# Editing an antibody Fv against a biotin/lipoyl attachment protein

The target is a biotin/lipoyl attachment protein from Corynebacterium.

Target sequence (residues unprefixed): MKICAPFAGIVRYHVAPGQMVATGDVLATVEAVKLEAPVAAPGPGTIGKLGTDDFADVVGGDELLTLEAGEERP

Starting Fv (heavy chain H:, light chain L:, each numbered sequentially): VH: QVQLQQPGSELVRPGASVKLSCKASGYTFMPLPVHWVKQRPGQGLEWIGNIQTYNGDTNYNEKFKRKATLTVDTSSNTAYMELSSLTSEDSAVYFCTVIKQFYWGQGTSVTVSS VL: DVVMTQTPLSLPVSLGDQASISCRSSQSLLNSNGNTLLHWYLQKPGQSPKLLIYKVSHQLSGVPDRFSGSGSGTDFTLKISRVEAEDLGVYFCSQLGYTSTTFGGGTKLEIK

Here is the predicted structure of the unmutated complex.
Amino acid sequence: MKICAPFAGIVRYHVAPGQMVATGDVLATVEAVKLEAPVAAPGPGTIGKLGTDDFADVVGGDELLTLEAGEERP
Amino acid sequence: QVQLQQPGSELVRPGASVKLSCKASGYTFMPLPVHWVKQRPGQGLEWIGNIQTYNGDTNYNEKFKRKATLTVDTSSNTAYMELSSLTSEDSAVYFCTVIKQFYWGQGTSVTVSS
Amino acid sequence: DVVMTQTPLSLPVSLGDQASISCRSSQSLLNSNGNTLLHWYLQKPGQSPKLLIYKVSHQLSGVPDRFSGSGSGTDFTLKISRVEAEDLGVYFCSQLGYTSTTFGGGTKLEIK
């Protein structure tokens, strides 16, 4: 599944490709002028690819990473 | 509640070694590298080195390459720095930090006293 | 290795003044990814450094608008448009490289 940026900002990743995560684990942070938002895992799984680099500019809806469920995708 | 917990102070004798701890909580420890920074009283910040949490690879400031040894224990989410052959020049506050995420410990004050 | 040089070392001000702090690197900080990871910190006595500005000019969430960063290549500036009492302390620039990090020598912002 695709995990997308909630709004425009600067992304910093908390995970690497191939890493296993649990529901609620912070995958990335998107930092805007007045707001930072953690982007959490919606379920358990394995990190696929990262959509960009640390400290890159993103806009809302940009793919930040893929999450491959440990089970069938929801 | 991200925390990098460091002991507040260490009193050590010249010529001895000390092993400083930095226990992480509130975030996923791997794969974020841990950096160590020295600050002498009234002085600036000196980068000592970093350690990659996923494989233990280290990078050192050349000035500290024979002074500091960085290790990690991923089972306890703890980074360590051992300082050897202590002299008065080693008396300082030592911070651990995850610079990429802007996390800083409160620092350990090391006093080397005869 | 990259050397970071800050000027001035001490900056006495009156409250409400504009303050300007310079940081110069010994080599370009433009990384191969197109990023310039030049950061600014404020440290108060007995505290760890607190990030203000990252990536040259981006304010960390919660940092007042009176702080601004600028520059490119080897020359960078932090400006405070109107100094308040909470702004006093020691300012450091830093560069975050792929394998190393270095800090500037610091600038003490203090009352005249």
């Amino acid at each position: 599944m695709k995990i997308c940026a909630p709004f425009a900002g600067i992304v910093r990743y908390h995970v690497a490709p191939g890493q296993m995560v649990a529901t609620g684990d912070v995958l990335a942070t998107v930092e805007a002028v007045k707001l930072e938002a953690p982007v959490a895992a919606p379920g358990p799984g394995t990190i696929g690819k990262l959509g960009t680099d640390d400290f890159a500019d993103v806009v809302g809806g940009d793919e930040l990473l893929t999450l491959e469920a440990g089970e069938e995708r929801p | 509640q991200v925390q990098l917990q460091q002991p507040g102070s260490e009193l050590v004798r010249p010529g001895a070694s000390v092993k400083l701890s930095c226990k992480a909580s509130g975030y996923t420890f791997m794969p974020l590298p841990v950096h160590w920074v020295k600050q002498r009283p009234g002085q600036g910040l000196e980068w000592i080195g970093n350690i990659q949490t996923y494989n233990g690879d280290t990078n050192y400031n050349e000035k500290f390459k024979r002074k500091a040894t960085l290790t990690v224990d991923t089972s306890s989410n703890t980074a360590y720095m051992e300082l050897s052959s202590l002299t008065s020049e080693d008396s300082a506050v030592y911070f651990c930090t995850v610079i990429k995420q802007f996390y800083w410990g409160q620092g350990t004050s090391v006093t080397v006293s005869s | 290795d990259v050397v970071m040089t800050q000027t001035p070392l001490s900056l006495p001000v009156s409250l409400g003044d504009q303050a300007s702090i310079s940081c110069r690197s010994s080599q370009s900080l433009l990384n191969s990814n197109g990023n310039t990871l030049l950061h600014w910190y404020l440290q108060k006595p007995g505290q760890s450094p607190k990030l203000l500005i990252y990536k040259v000019s981006h304010q960390l969430s919660g940092v007042p608008d009176r702080f601004s960063g600028s520059g490119s290549g080897t020359d960078f500036t932090l400006k405070i448009s109107r100094v308040e009492a909470e702004d006093l302390g020691v300012y450091f620039c830093s560069q975050l490289g792929y394998t190393s990090t270095t800090f500037g020598g610091g600038t003490k912002l203090e009352i005249k």

Every structure and binding outcome here is a computed prediction, not a measurement.

1. H:Pro31 rests against the target's Val15 and Ala16. Is H:P31L a predicted improvement over the starting design? No, it's a step backward. The variant has no reliable docking position. Proline's compact ring may suit this patch, or shape the loop, better than leucine does.

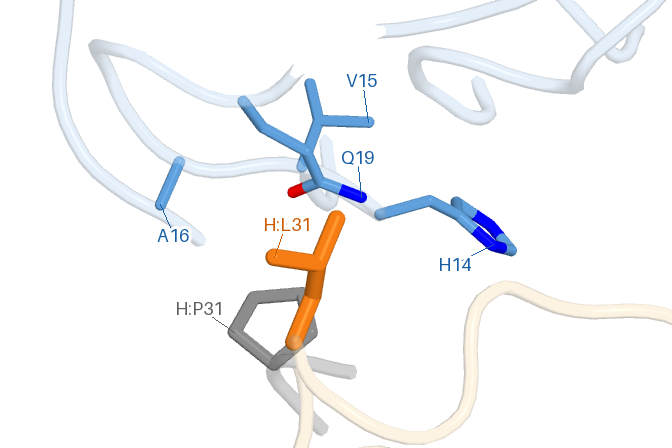
H:P31L overlaid on the earlier pose near His14, Val15, Ala16 and Gln19, with the old side chain gray, the new orange and target residues blue. Only one of the repeated predictions is pictured each time, with dashes for its possible hydrogen bonds; the discussion ignores those that don't recur across predictions.

2. L:Leu60 only grazes Glu31. Is L:L60K an upgrade for predicted binding? Yes, it's an upgrade, and becomes the current lead. The lysine forms salt bridges with Glu31 and Glu36, while L:Asn33 gains contact with Asp53. Pairing with two acids probably outweighs repulsion from nearby Arg12.

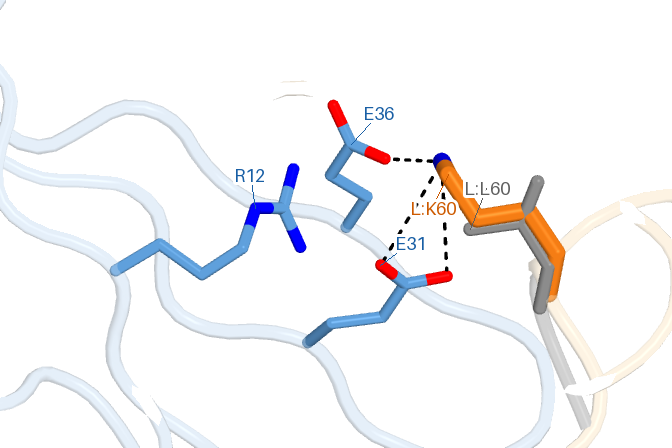
L:L60K with Arg12, Glu31 and Glu36.

3. H:Met30 hydrogen-bonds through its backbone to Gln19. H:Lys100 forms a salt bridge with Asp54, lies against Phe55 and hydrogen-bonds to Arg12 and Tyr13. Would ordering H:M30H+H:K100D be expected to give you a better binder? No, a far worse one, with no dependable pose. Placing an acid beside Asp54 is the likely trouble, though this pair cannot separate the edits.

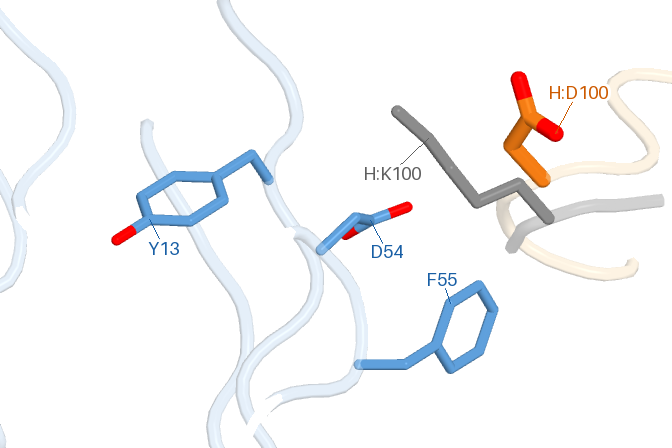
H:K100D with Tyr13, Asp54 and Phe55.

4. L:Leu96 brushes Phe55, and H:Met30 has its backbone bond to Gln19. Does H:M30F+L:L96E give better predicted affinity than the current lead? No, much poorer affinity. The complex cannot be placed with confidence. A charge beside Phe55's ring could be costly, as could the bulkier phenylalanine.

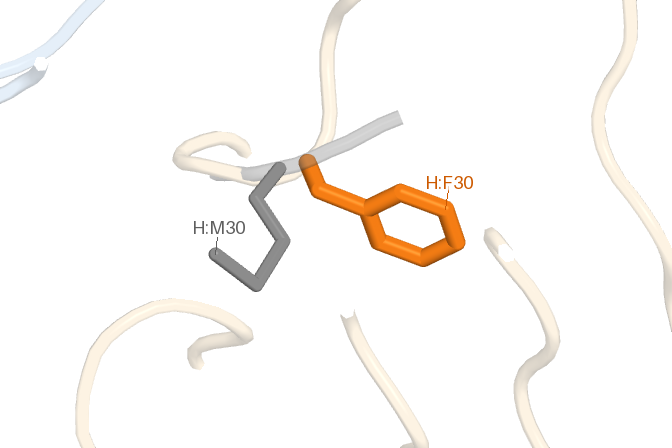
H:M30F, with no target residue close enough to draw.

5. H:Tyr103 makes only glancing contact with His14. Is H:Y103L a predicted improvement? No, it's on par, and is not kept. The leucine has no lasting target contact. H:Thr28 gains a hydrogen bond to Asp25, while H:Met30 loses Gln19 and H:Pro31 loses Val15, changes that may cancel out.

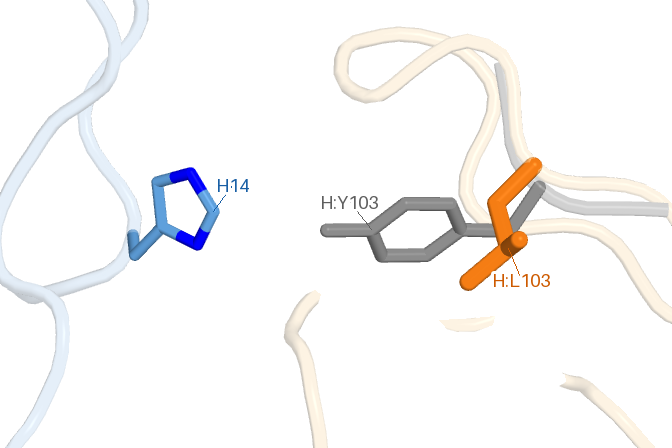
H:Y103L with His14.

6. H:Pro31 sits on Val15 and Ala16, while H:Leu32 skims Tyr13 and His14. Is H:P31G+H:L32V a predicted upgrade? No, it's a downgrade. The valine settles against His14, but the glycine hardly reaches the target. H:Tyr54 and L:Asn33 gain contacts, yet H:Lys100 leaves Phe55 and H:Gln101 loses hydrogen bonds to Arg12 and Tyr13. A looser loop may be unsettling its neighbours, though neither edit is isolated.

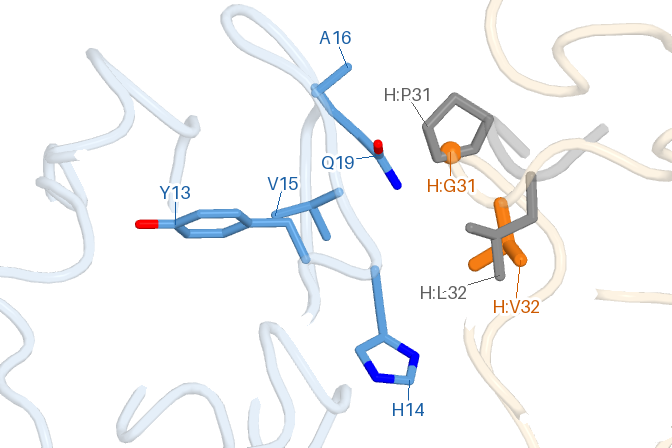
H:P31G+H:L32V with Tyr13, His14, Val15, Ala16 and Gln19.

7. L:Leu37 presses against Phe55. Would ordering L:L37D get you a better predicted binder? No, a much worse one, for which no convincing complex emerges. Aspartate probably fails because it removes nonpolar contact and puts a charge against the aromatic ring, in an already acidic stretch of the target.

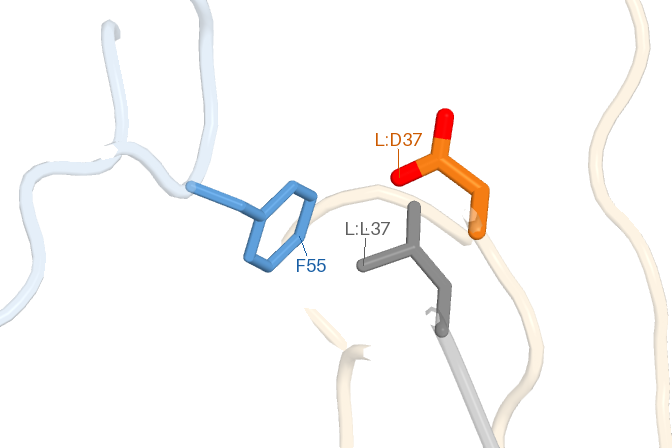
L:L37D with Phe55.

8. L:Asn35 lightly touches Asp54, Phe55 and Ala56, and L:Leu96 sits just within reach of Phe55. Does L:N35Q+L:L96R raise predicted affinity? No, affinity is far poorer, and the binding position becomes uncertain. A long, charged arginine may crowd Phe55, but the glutamine could also be responsible.

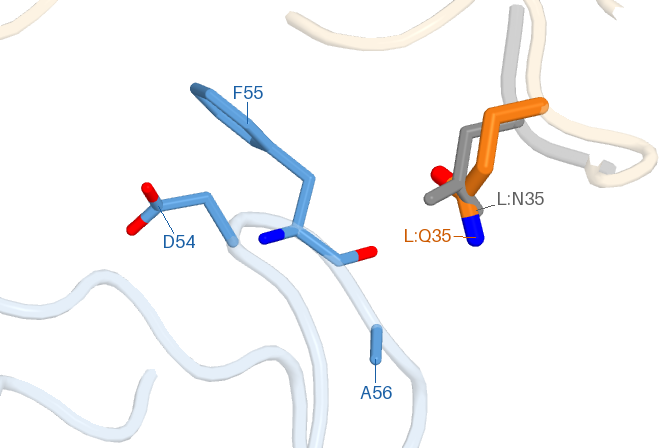
L:N35Q overlaid on the earlier pose near Asp54, Phe55 and Ala56.

9. H:Phe102 nestles against Arg12 and Phe55. Is H:F102Y a predicted improvement over the current lead? No, it's a large step backward, leaving no trustworthy pose. Tyrosine adds only a hydroxyl, which suggests this spot lacks the room or the hydrogen-bond partner for one.

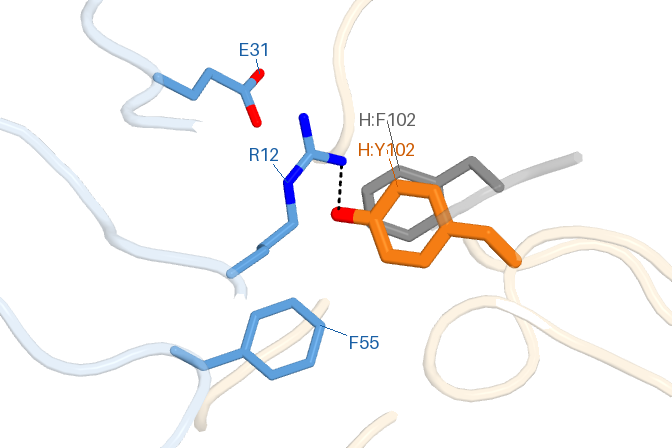
H:F102Y with Arg12, Glu31 and Phe55.

10. Return to H:Lys100, with its salt bridge to Asp54 and contacts with Arg12, Tyr13 and Phe55. Is H:K100D alone a predicted upgrade? No, it's a steep downgrade, again without a settled pose. Attraction to Asp54 presumably becomes repulsion, and the shorter side chain would cover less of Phe55. This edit could account for variant 3 by itself.

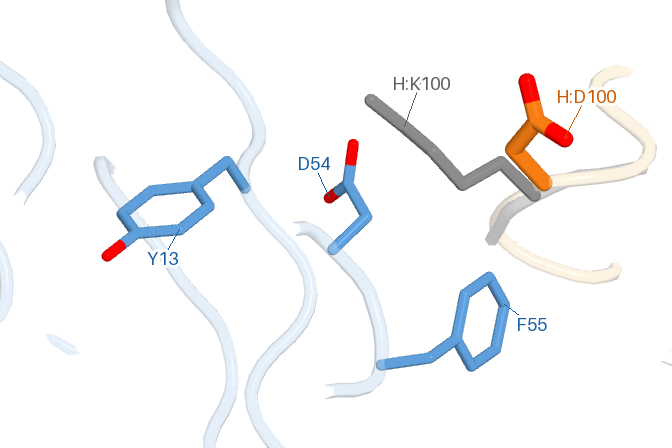
H:K100D overlaid on the earlier pose near Tyr13, Asp54 and Phe55.

11. The framework residue L:Tyr54 lies across Ile10, Glu31 and Phe55. Would ordering L:Y54I be expected to give you a better binder? No, an equivalent one, so the current lead stays. Isoleucine keeps Glu31 and Phe55, while L:Lys55 takes over Ile10 and L:His39 meets Phe55. The aromatic ring seems dispensable when neighbours fill in.

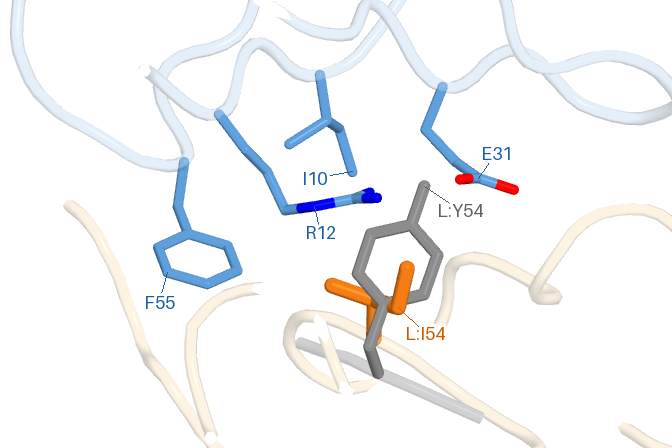
L:Y54I with Ile10, Arg12, Glu31 and Phe55.

12. L:Leu96 has only marginal contact with Phe55. Does L:L96V give better predicted affinity? No, about equal affinity, and it is set aside. Valine makes no consistent target contact, and L:Asn33 loses Asp53. A smaller nonpolar residue is apparently tolerated, so the earlier losses with glutamate and arginine may reflect their charge or their accompanying edits.

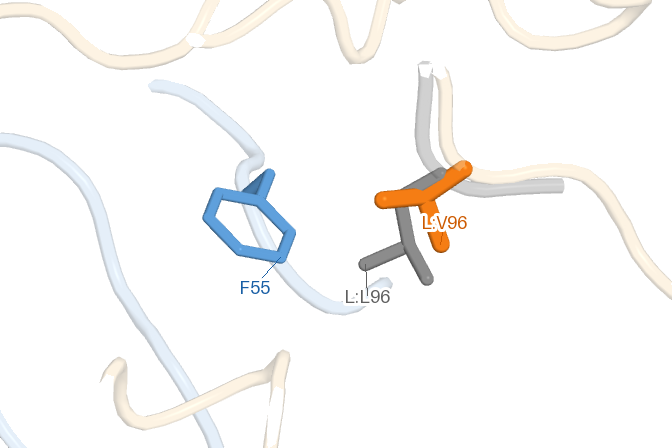
L:L96V with Phe55.

13. H:Leu32 scarcely reaches Tyr13 and His14. Is H:L32Q a predicted improvement? Yes, an improvement, and it joins L:L60K in the current lead. Glutamine hydrogen-bonds to the backbone of His14. Its amide probably helps by satisfying a polar group that leucine could not.

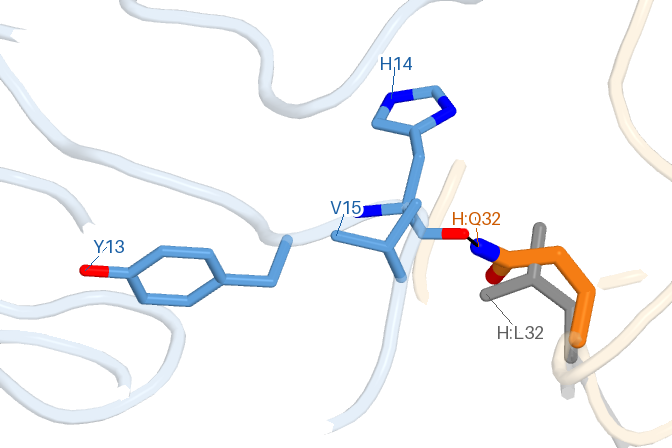
H:L32Q with Tyr13, His14 and Val15.

14. L:Ser61 hydrogen-bonds to Glu31 through both backbone and side chain, and H:Lys100 still pairs with Asp54. Is H:K100E+L:S61H a predicted upgrade? No, it's a severe downgrade, with no credible docking arrangement. An acid at H:100 likely repels Asp54, as inferred for aspartate, so the histidine's own effect is unknown.

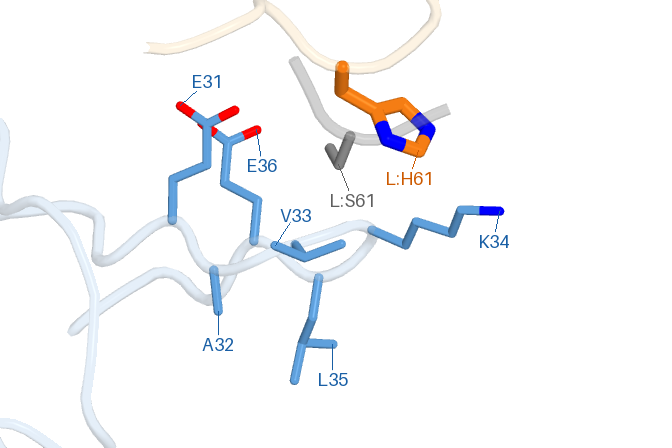
L:S61H with Glu31, Ala32, Val33, Lys34, Leu35 and Glu36.

15. In the current lead, L:Asn35 hydrogen-bonds to the backbone of Asp54, and L:Tyr54 covers Ile10, Glu31 and Phe55. Would ordering L:N35H+L:Y54L give you a better predicted binder? Yes, a better binder, and both edits are carried forward. Histidine trades the hydrogen bond for contact with Phe55 and Ala56, while leucine keeps only Phe55. L:Lys55 picks up Ile10, and L:Ser61 reaches Leu35. A snugger fit around Phe55 may explain the gain, which belongs to the pair.

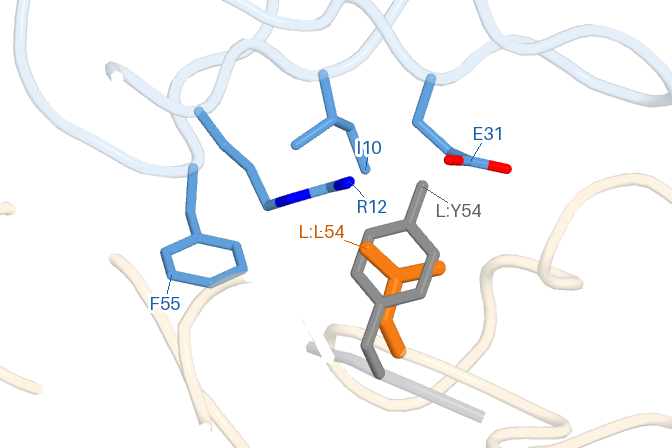
L:Y54L with Ile10, Arg12, Glu31 and Phe55.

16. H:Pro31 now rests on Val15, and L:Leu37 on Phe55. Does H:P31R+L:L37I give better predicted affinity than the current lead? No, far poorer affinity. Arginine swaps Val15 for a hydrogen bond to Gln19. Isoleucine still touches Phe55 and L:His39 joins it, but H:Phe102 and L:His35 both lose that ring. The disturbed packing may outweigh the new bond, and either edit could be the cause.

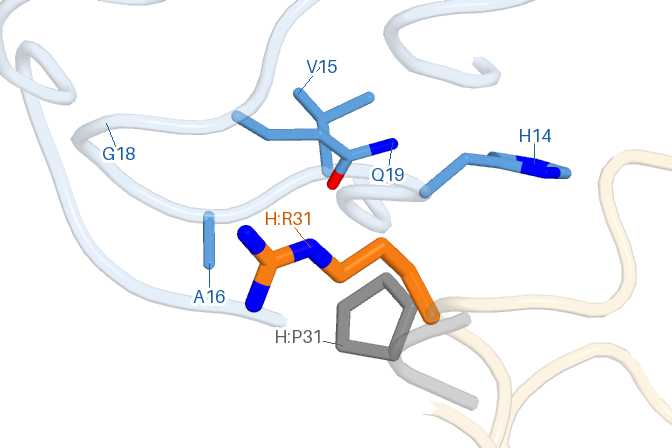
H:P31R with His14, Val15, Ala16, Gly18 and Gln19.

The best design overall is variant 15, carrying H:L32Q+L:N35H+L:Y54L+L:L60K. It is predicted to bind far better than the start, with moderate confidence in the modelled interface.

Final sequence: VH: QVQLQQPGSELVRPGASVKLSCKASGYTFMPQPVHWVKQRPGQGLEWIGNIQTYNGDTNYNEKFKRKATLTVDTSSNTAYMELSSLTSEDSAVYFCTVIKQFYWGQGTSVTVSS VL: DVVMTQTPLSLPVSLGDQASISCRSSQSLLNSNGHTLLHWYLQKPGQSPKLLILKVSHQKSGVPDRFSGSGSGTDFTLKISRVEAEDLGVYFCSQLGYTSTTFGGGTKLEIK

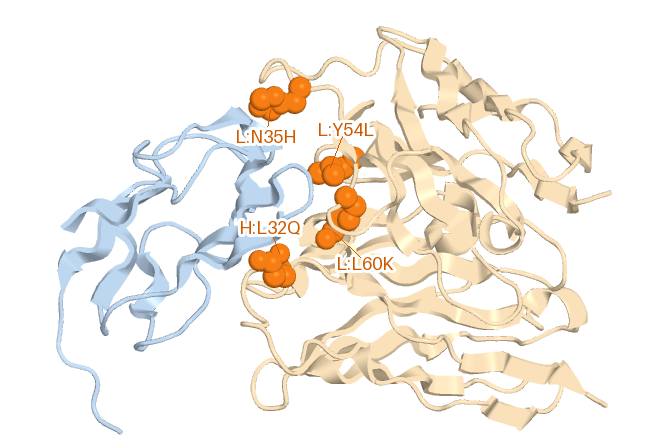
The final complex, with the target pale blue, the binder pale orange and side chains that differ from the start as orange spheres.

What does this target want from a binder? The predictions favor a close, largely nonpolar fit around Phe55, built on H:Phe102 and L:Leu37 and joined by L:His35, L:Leu54 and L:Leu96. They favor lysines facing the target's acids: H:Lys100 at Asp54 and L:Lys60 at Glu31 and Glu36, with the unedited L:Lys55 at Asp57. Along Arg12 to His14, the favored design supplies hydrogen bonds from H:Gln32 and H:Gln101, and keeps the compact H:Pro31 on Val15.

The predictions argue against an acid at H:100 or L:37, a hydroxyl on H:Phe102, and replacing H:Pro31. Charge at L:96 is also suspect, though it was tried only alongside other edits. Smaller nonpolar side chains appear tolerated at H:103, L:54 and L:96, but bring no predicted gain on their own.